Designing a helical minibinder against a methionine synthase

The starting design is a 69-residue minibinder with three helices. Its target is 5-methyltetrahydropteroyltriglutamate--homocysteine methyltransferase from Actinomycetota, possibly a single domain of the enzyme. All structures and outcomes here come from computation, and none has been measured in the laboratory.

Target: MPFAETVDLVLTVAARTYSFEAANPRHEHEYHLWEDVTLPDGKVLMPGMITDASNIVEHPELIAERLERYARLVGRDHVVAGADCGFSSQATYRPEVEPRVMWAKFDALAEGARIASGRLWR

Starting binder: PSERELVRRLLEARDFMRRNDDKDESYEVLREAFDAISDAYRDGDISSSDYGAMMNVLAYLVYNPGRRR

Computed backbone of the complex, before any changes:
Amino acid sequence: MPFAETVDLVLTVAARTYSFEAANPRHEHEYHLWEDVTLPDGKVLMPGMITDASNIVEHPELIAERLERYARLVGRDHVVAGADCGFSSQATYRPEVEPRVMWAKFDALAEGARIASGRLWR
Amino acid sequence: PSERELVRRLLEARDFMRRNDDKDESYEVLREAFDAISDAYRDGDISSSDYGAMMNVLAYLVYNPGRRR
């Protein structure tokens, strides 16, 4: 049982979020499945916005559009950006992405989230 | 570095970001945590499950929901 014995941040994220693969071709289309789902108070979706399976840095506007699509379906208070890293569908998979490229993807994620937040919280 | 040490680094990054408005300094702190997690995963010090959870915490920290219009 994995457990971060001293960290309220990790436990809070794990307890309040549902994280899932959403930034790769197998799953990117599945956002629309949430149109009939009501989330409990305090529960947040954490769909992946970037992937560790490609050396192509996601464009910040693409990330913003991904976030906005989820926010439109489940509410802007119920979405945070996640990453498609370490999921079970990739359990035997070594990351193909160089750390410098992966960091660039986090930079794009931050910019995309800033763009989306500016649109959602006007 | 152990899982516990990496989690402590993420807590320190969060606390630093709460104290500081400077995005460049905040990103440097996050970059250092990212590098440590990446090295630990490459070296086999953490599981893929722990790696994924830590990367999601990192993604959460780079996303700043408190930005005001």

Helix 3 of the binder supplies most of the interface. M55 and L58 lie against target F106, A59 against target G82, Y60 against target L9, V13 and V80, and Y63 against target V80 and A113. From helix 2, R31 and F34 reach target W103, while helix 1 touches target L9 and V10. Mutations always refer to the binder, and each design is built on and compared with the best so far, called the reference.

1. R68→A shortens a tail residue that has no lasting contact with the target. Predicted binding is essentially unchanged. Alanine makes no contact either, and although binder R4 and V7 pick up target F3 and T6, the starting design remains the reference. This arginine side chain appears dispensable.

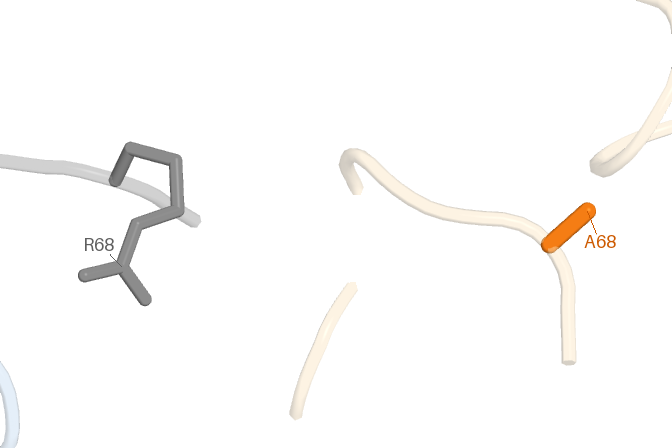
R68→A, with the old binder laid onto the new pose and no target residue near enough to draw; close-ups show old side chains in gray, new ones in orange and target residues in blue. Only one of the repeated predictions is pictured each time, with dashes for its possible hydrogen bonds; some don't hold up in repeat predictions, and the text doesn't count them.

2. E3→D and R4→T alter the start of helix 1, where E3 grazes target F3 and R4 has no steady partner. The pair is expected to hurt binding. The contacts at both positions stay much the same and do not explain the loss, though aspartate and threonine generally favor helices less than the residues they replace.

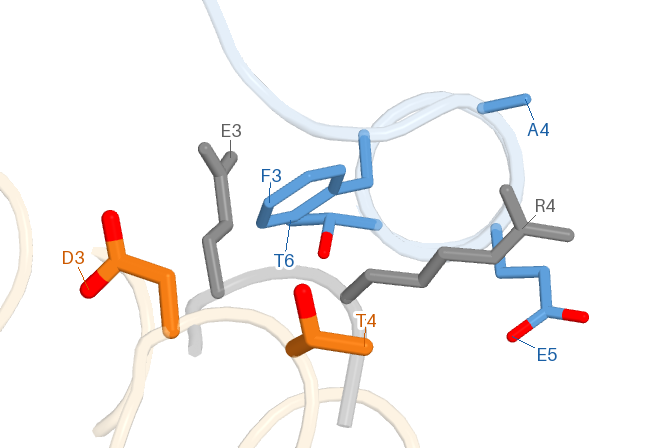
E3→D and R4→T beside target F3, A4, E5 and T6.

3. R31→Q changes the helix 2 residue that rests on target W103. It is predicted to diminish binding sharply, and the binder can no longer be placed with confidence. Arginine can lay its long chain and positive charge against an aromatic ring, which the shorter, neutral glutamine probably cannot match.

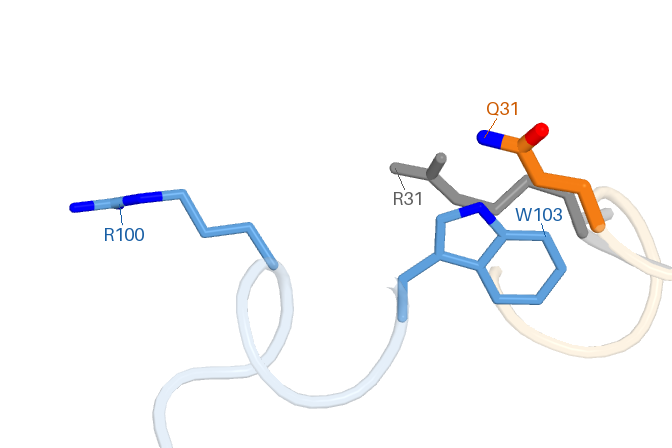
R31→Q near target R100 and W103.

4. L30→M replaces a residue that just brushes target W103, and Y60→F removes the hydroxyl from the ring lying on target L9, V13 and V80. This design is far inferior by the score and has no reliable pose. Both substitutions are chemically conservative, and we cannot tell which does the damage.

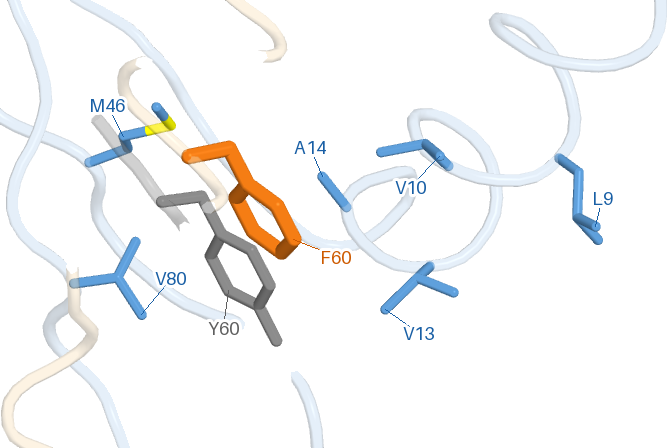
Y60→F among target L9, V10, V13, A14, M46 and V80.

5. F34→L takes an aromatic ring away from target P99, M102, W103 and F106. It comes with R69→F, at a terminal residue that touches target W121 and sits near the like charge of target R76. Together they are computed to be highly unfavorable, leaving the binding mode uncertain. Leucine may cover the aromatic patch poorly, but the tail mutation could also contribute.

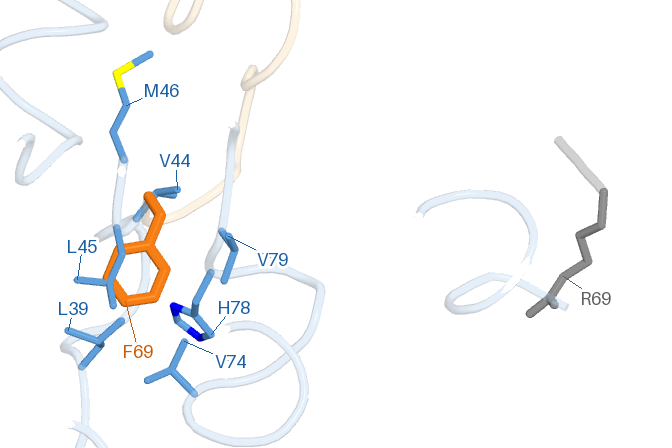
R69→F, laid onto the earlier design's pose, near target V44, L45, M46, H78 and V79.

6. R14→K alters a helix 1 contact with target L9, while A59→N puts a larger, polar group where alanine meets target G82. The combination is predicted to impair binding severely, and no dependable pose emerges. Asparagine may be crowded against the target backbone, although its effect cannot be separated from the lysine's.

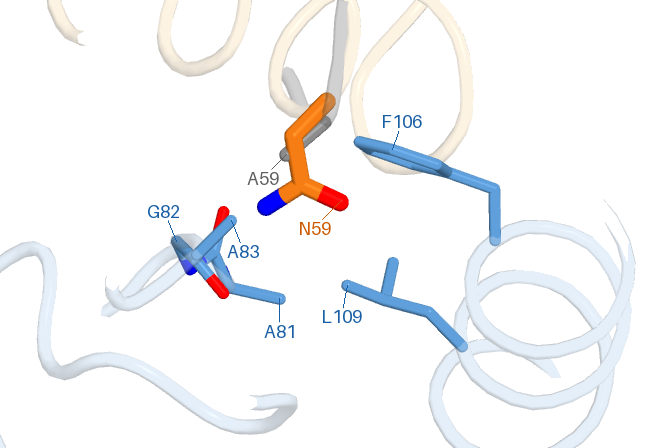
A59→N, laid onto the earlier design's pose, beside target A81, G82, A83, F106 and L109.

7. R69→Q neutralizes the side chain lying by target R76 and W121. The design is about level with the reference by the score and is not kept. Glutamine holds no steady contact, so relief from charge repulsion may be offset by lost packing, or neither may matter much.

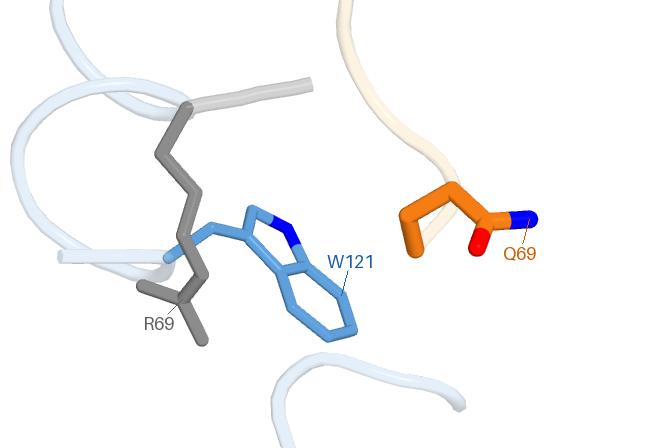
R69→Q near target W121, with the old binder laid onto the new pose.

8. L10→F enlarges a helix 1 residue that only skims target L9, and R69→I puts a branched hydrophobic group in place of the arginine by target W121. The two are expected to hurt binding badly, and the model finds no convincing placement. Phenylalanine might disturb the binder's own helix packing, but tolerance of glutamine at position 69 does not clear isoleucine.

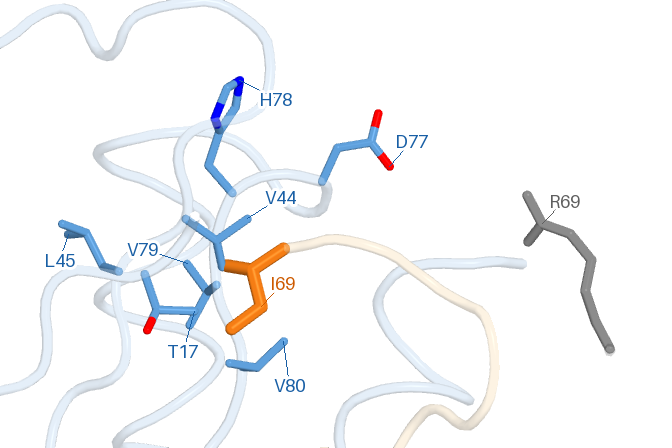
R69→I, laid onto the earlier design's pose, near target V44, L45, D77, H78, V79 and V80.

9. A59→I adds hydrophobic bulk opposite target G82. A steep drop in binding is predicted, with no trustworthy pose. Because this mutation stands alone, it implicates position 59 directly. Alanine probably lets helix 3 approach the target loop closely, and a lack of room would also fit the result with asparagine in design 6.

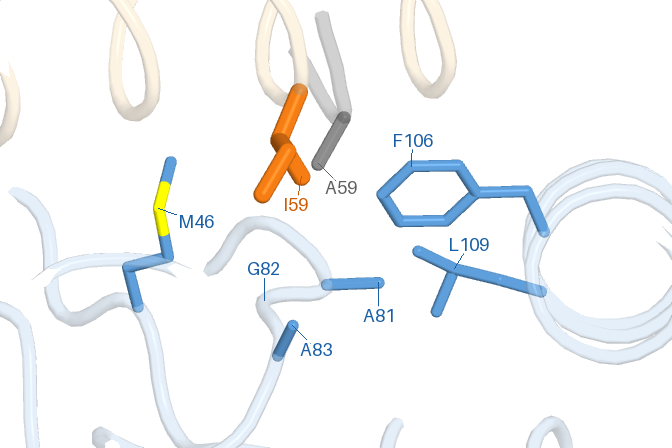
A59→I beside target M46, G82, A83, F106 and L109.

10. F34→G deletes the side chain covering target P99, M102, W103 and F106, and L58→D puts a charge where leucine meets target F106. The result is computed to be very unfavorable, and the pose is unresolved. Either could be responsible, since glycine gives up packing and weakens helices, while aspartate is costly to bury against an aromatic ring.

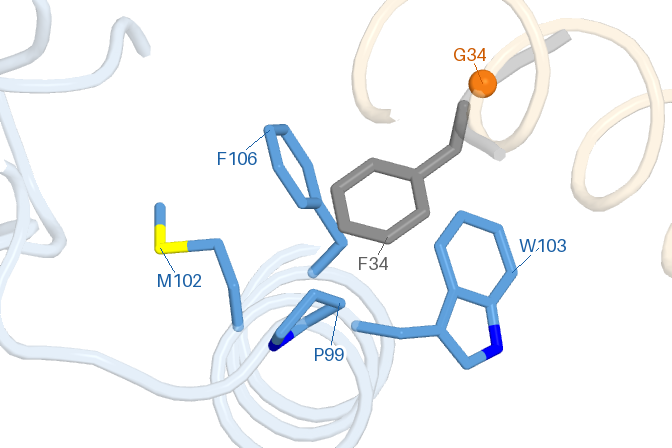
F34→G, laid onto the earlier design's pose, facing target P99, M102, W103 and F106.

11. N64→L changes a residue near the end of helix 3 that has no regular target partner. It is predicted to boost binding greatly, and this design becomes the reference. Leucine makes no steady target contact either, but its neighbors gain some: V62 packs against target F106, Y63 hydrogen-bonds to the backbone of target V79, and G66 forms a backbone-to-backbone hydrogen bond with target R114. Binder R14 loses its contact with target L9. The benefit seems indirect, perhaps because leucine steadies the helix end and seats these neighbors better.

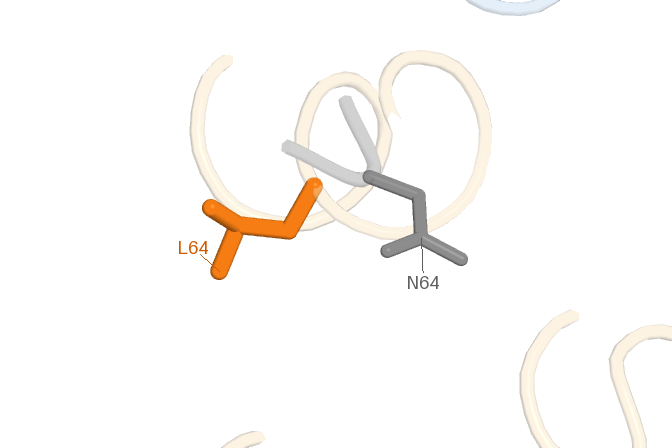
N64→L, with no target residue close enough to be drawn.

12. V7→W and M54→F introduce aromatic rings where valine packs against target L9 and methionine lightly touches it. Predicted binding hardly moves, so design 11 stays the reference. W7 contacts target T6 instead, and F54 finds no stable partner. The extra bulk seems to be accommodated without adding useful packing.

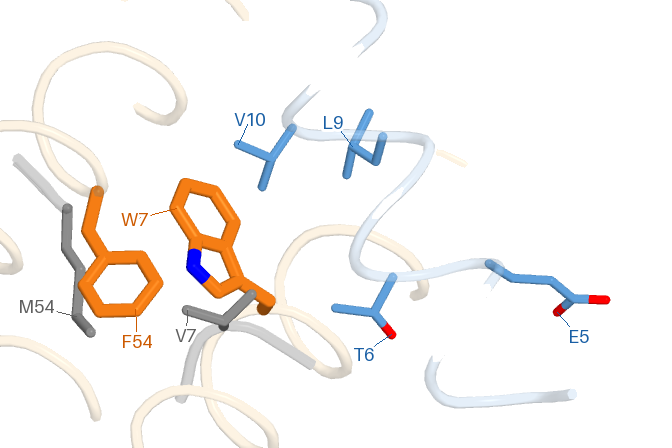
V7→W and M54→F near target E5, T6, L9 and V10.

13. R4→L and L10→F change two helix 1 residues, neither in steady contact with the target in the reference. The pair is predicted to impair binding heavily, with no credible pose. L10→F is shared with design 8, which makes it a suspect, though it is never tested alone.

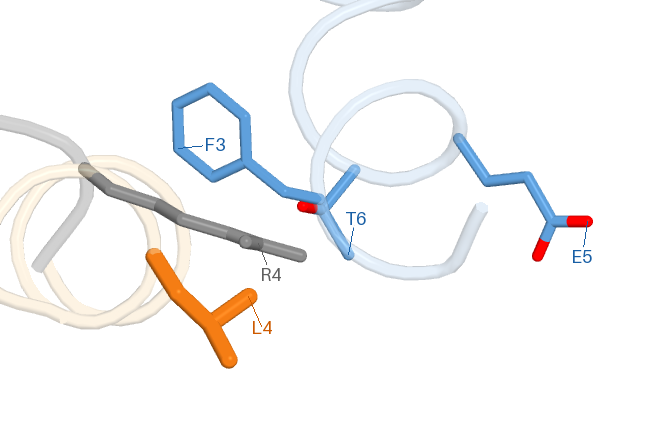
R4→L near target F3, E5 and T6.

14. R4→I again replaces the unpartnered arginine, and L58→F enlarges the residue resting on target F106. By the score this design is greatly inferior, and its placement is unreliable. A ring may be too large at position 58, but every design that replaces R4 has also lost ground, so the cause remains open.

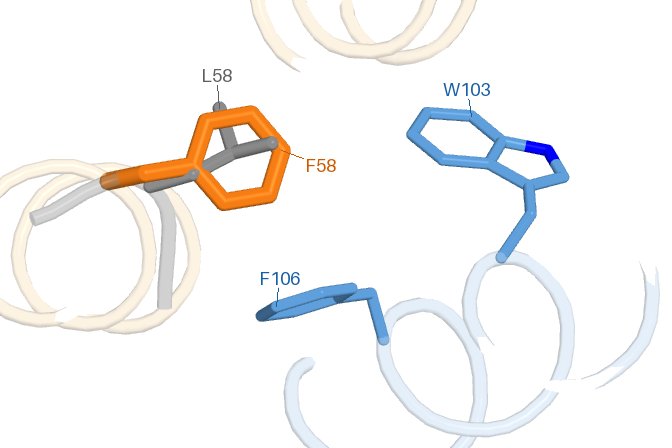
L58→F next to target W103 and F106.

15. M17→Q makes a helix 1 residue with no steady target contact more polar, and R69→Q replaces the arginine that now rests against target R114. Together they are predicted to improve binding, and both carry into the new reference. Neither glutamine holds on to the target. Elsewhere, Y60 gains target M46, L61 gains target V13, and the G66 backbone trades its hydrogen bond with target R114 for one with target S117, while V62 loses target L109. Removing a charge next to another arginine may let the tail settle. However, R69→Q made little difference on the starting design, and neither mutation can be credited alone.

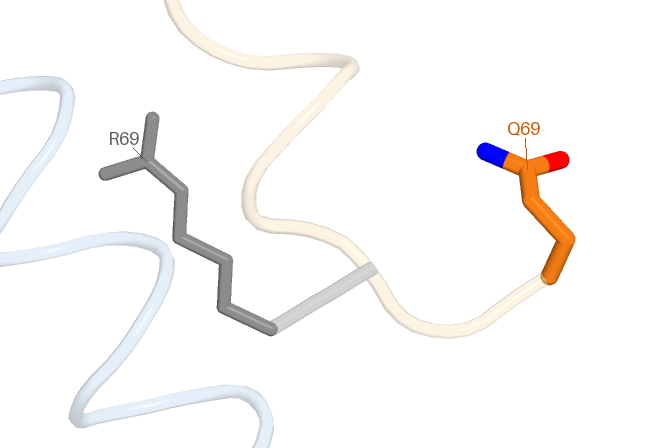
R69→Q, with the old binder laid onto the new pose and no target residue within drawing range.

16. S26→T adds a methyl group to a helix 2 residue with no persistent target contact. It is computed to be unfavorable and is dropped. Threonine gains no partner, while R14 loses a hydrogen bond to the backbone of target T12, Y60 loses target A14, and L61 loses target V13. The branched side chain may shift the binder's helices against one another.

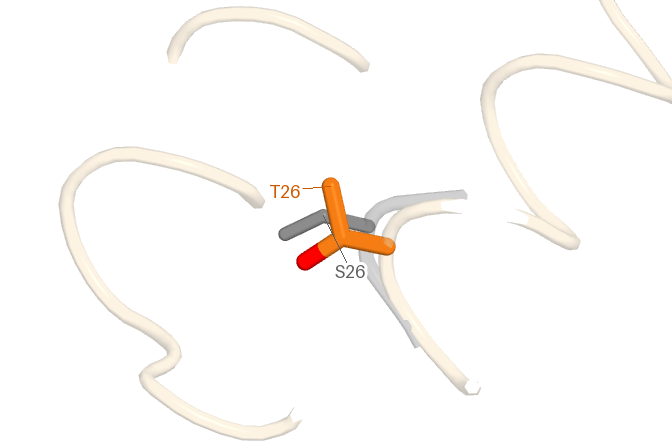
S26→T, with no target residue near enough to show.

The best overall is design 15, which carries M17→Q, N64→L and R69→Q. It is far superior to the starting design by the score, and its interface is predicted with confidence.

Final binder: PSERELVRRLLEARDFQRRNDDKDESYEVLREAFDAISDAYRDGDISSSDYGAMMNVLAYLVYLPGRRQ

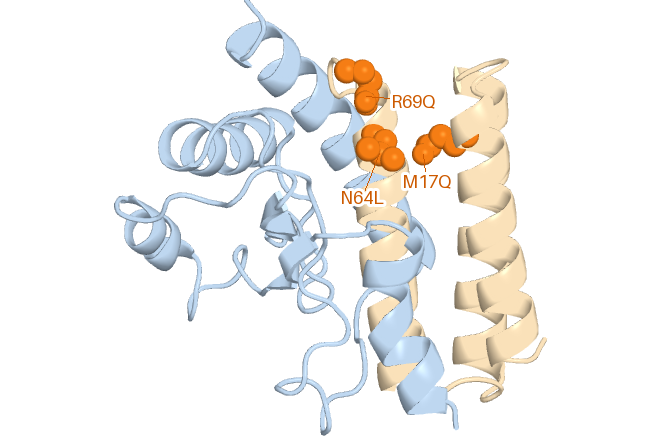
The whole final complex, with the target in pale blue, the binder in pale orange and the side chains that differ from the start as orange spheres.

The predictions favor a largely hydrophobic helix 3 face: M55, L58 and V62 on target F106, V57, Y60 and L61 around target V13, and Y63 on target L67, V80, A81 and A113. Position 59 appears to need a small side chain against target G82 and A83. On helix 2, the modelled interface pairs arginine at 31 and aromatic rings at 27 and 34 with target W103. Hydrogen bonds add polar anchors, from Y27 to target D107, N56 to target S19 and A83, Y63 to target V79, and the tail backbone to target S117.

Away from direct contact, the predictions favor leucine at 64, glutamine at 17 and 69 together, and serine over threonine at 26. They argue most clearly against bulk at 59 and glutamine at 31. Replacing R4, L10, F34, L58 or Y60 also looks risky, though that evidence comes only from paired mutations.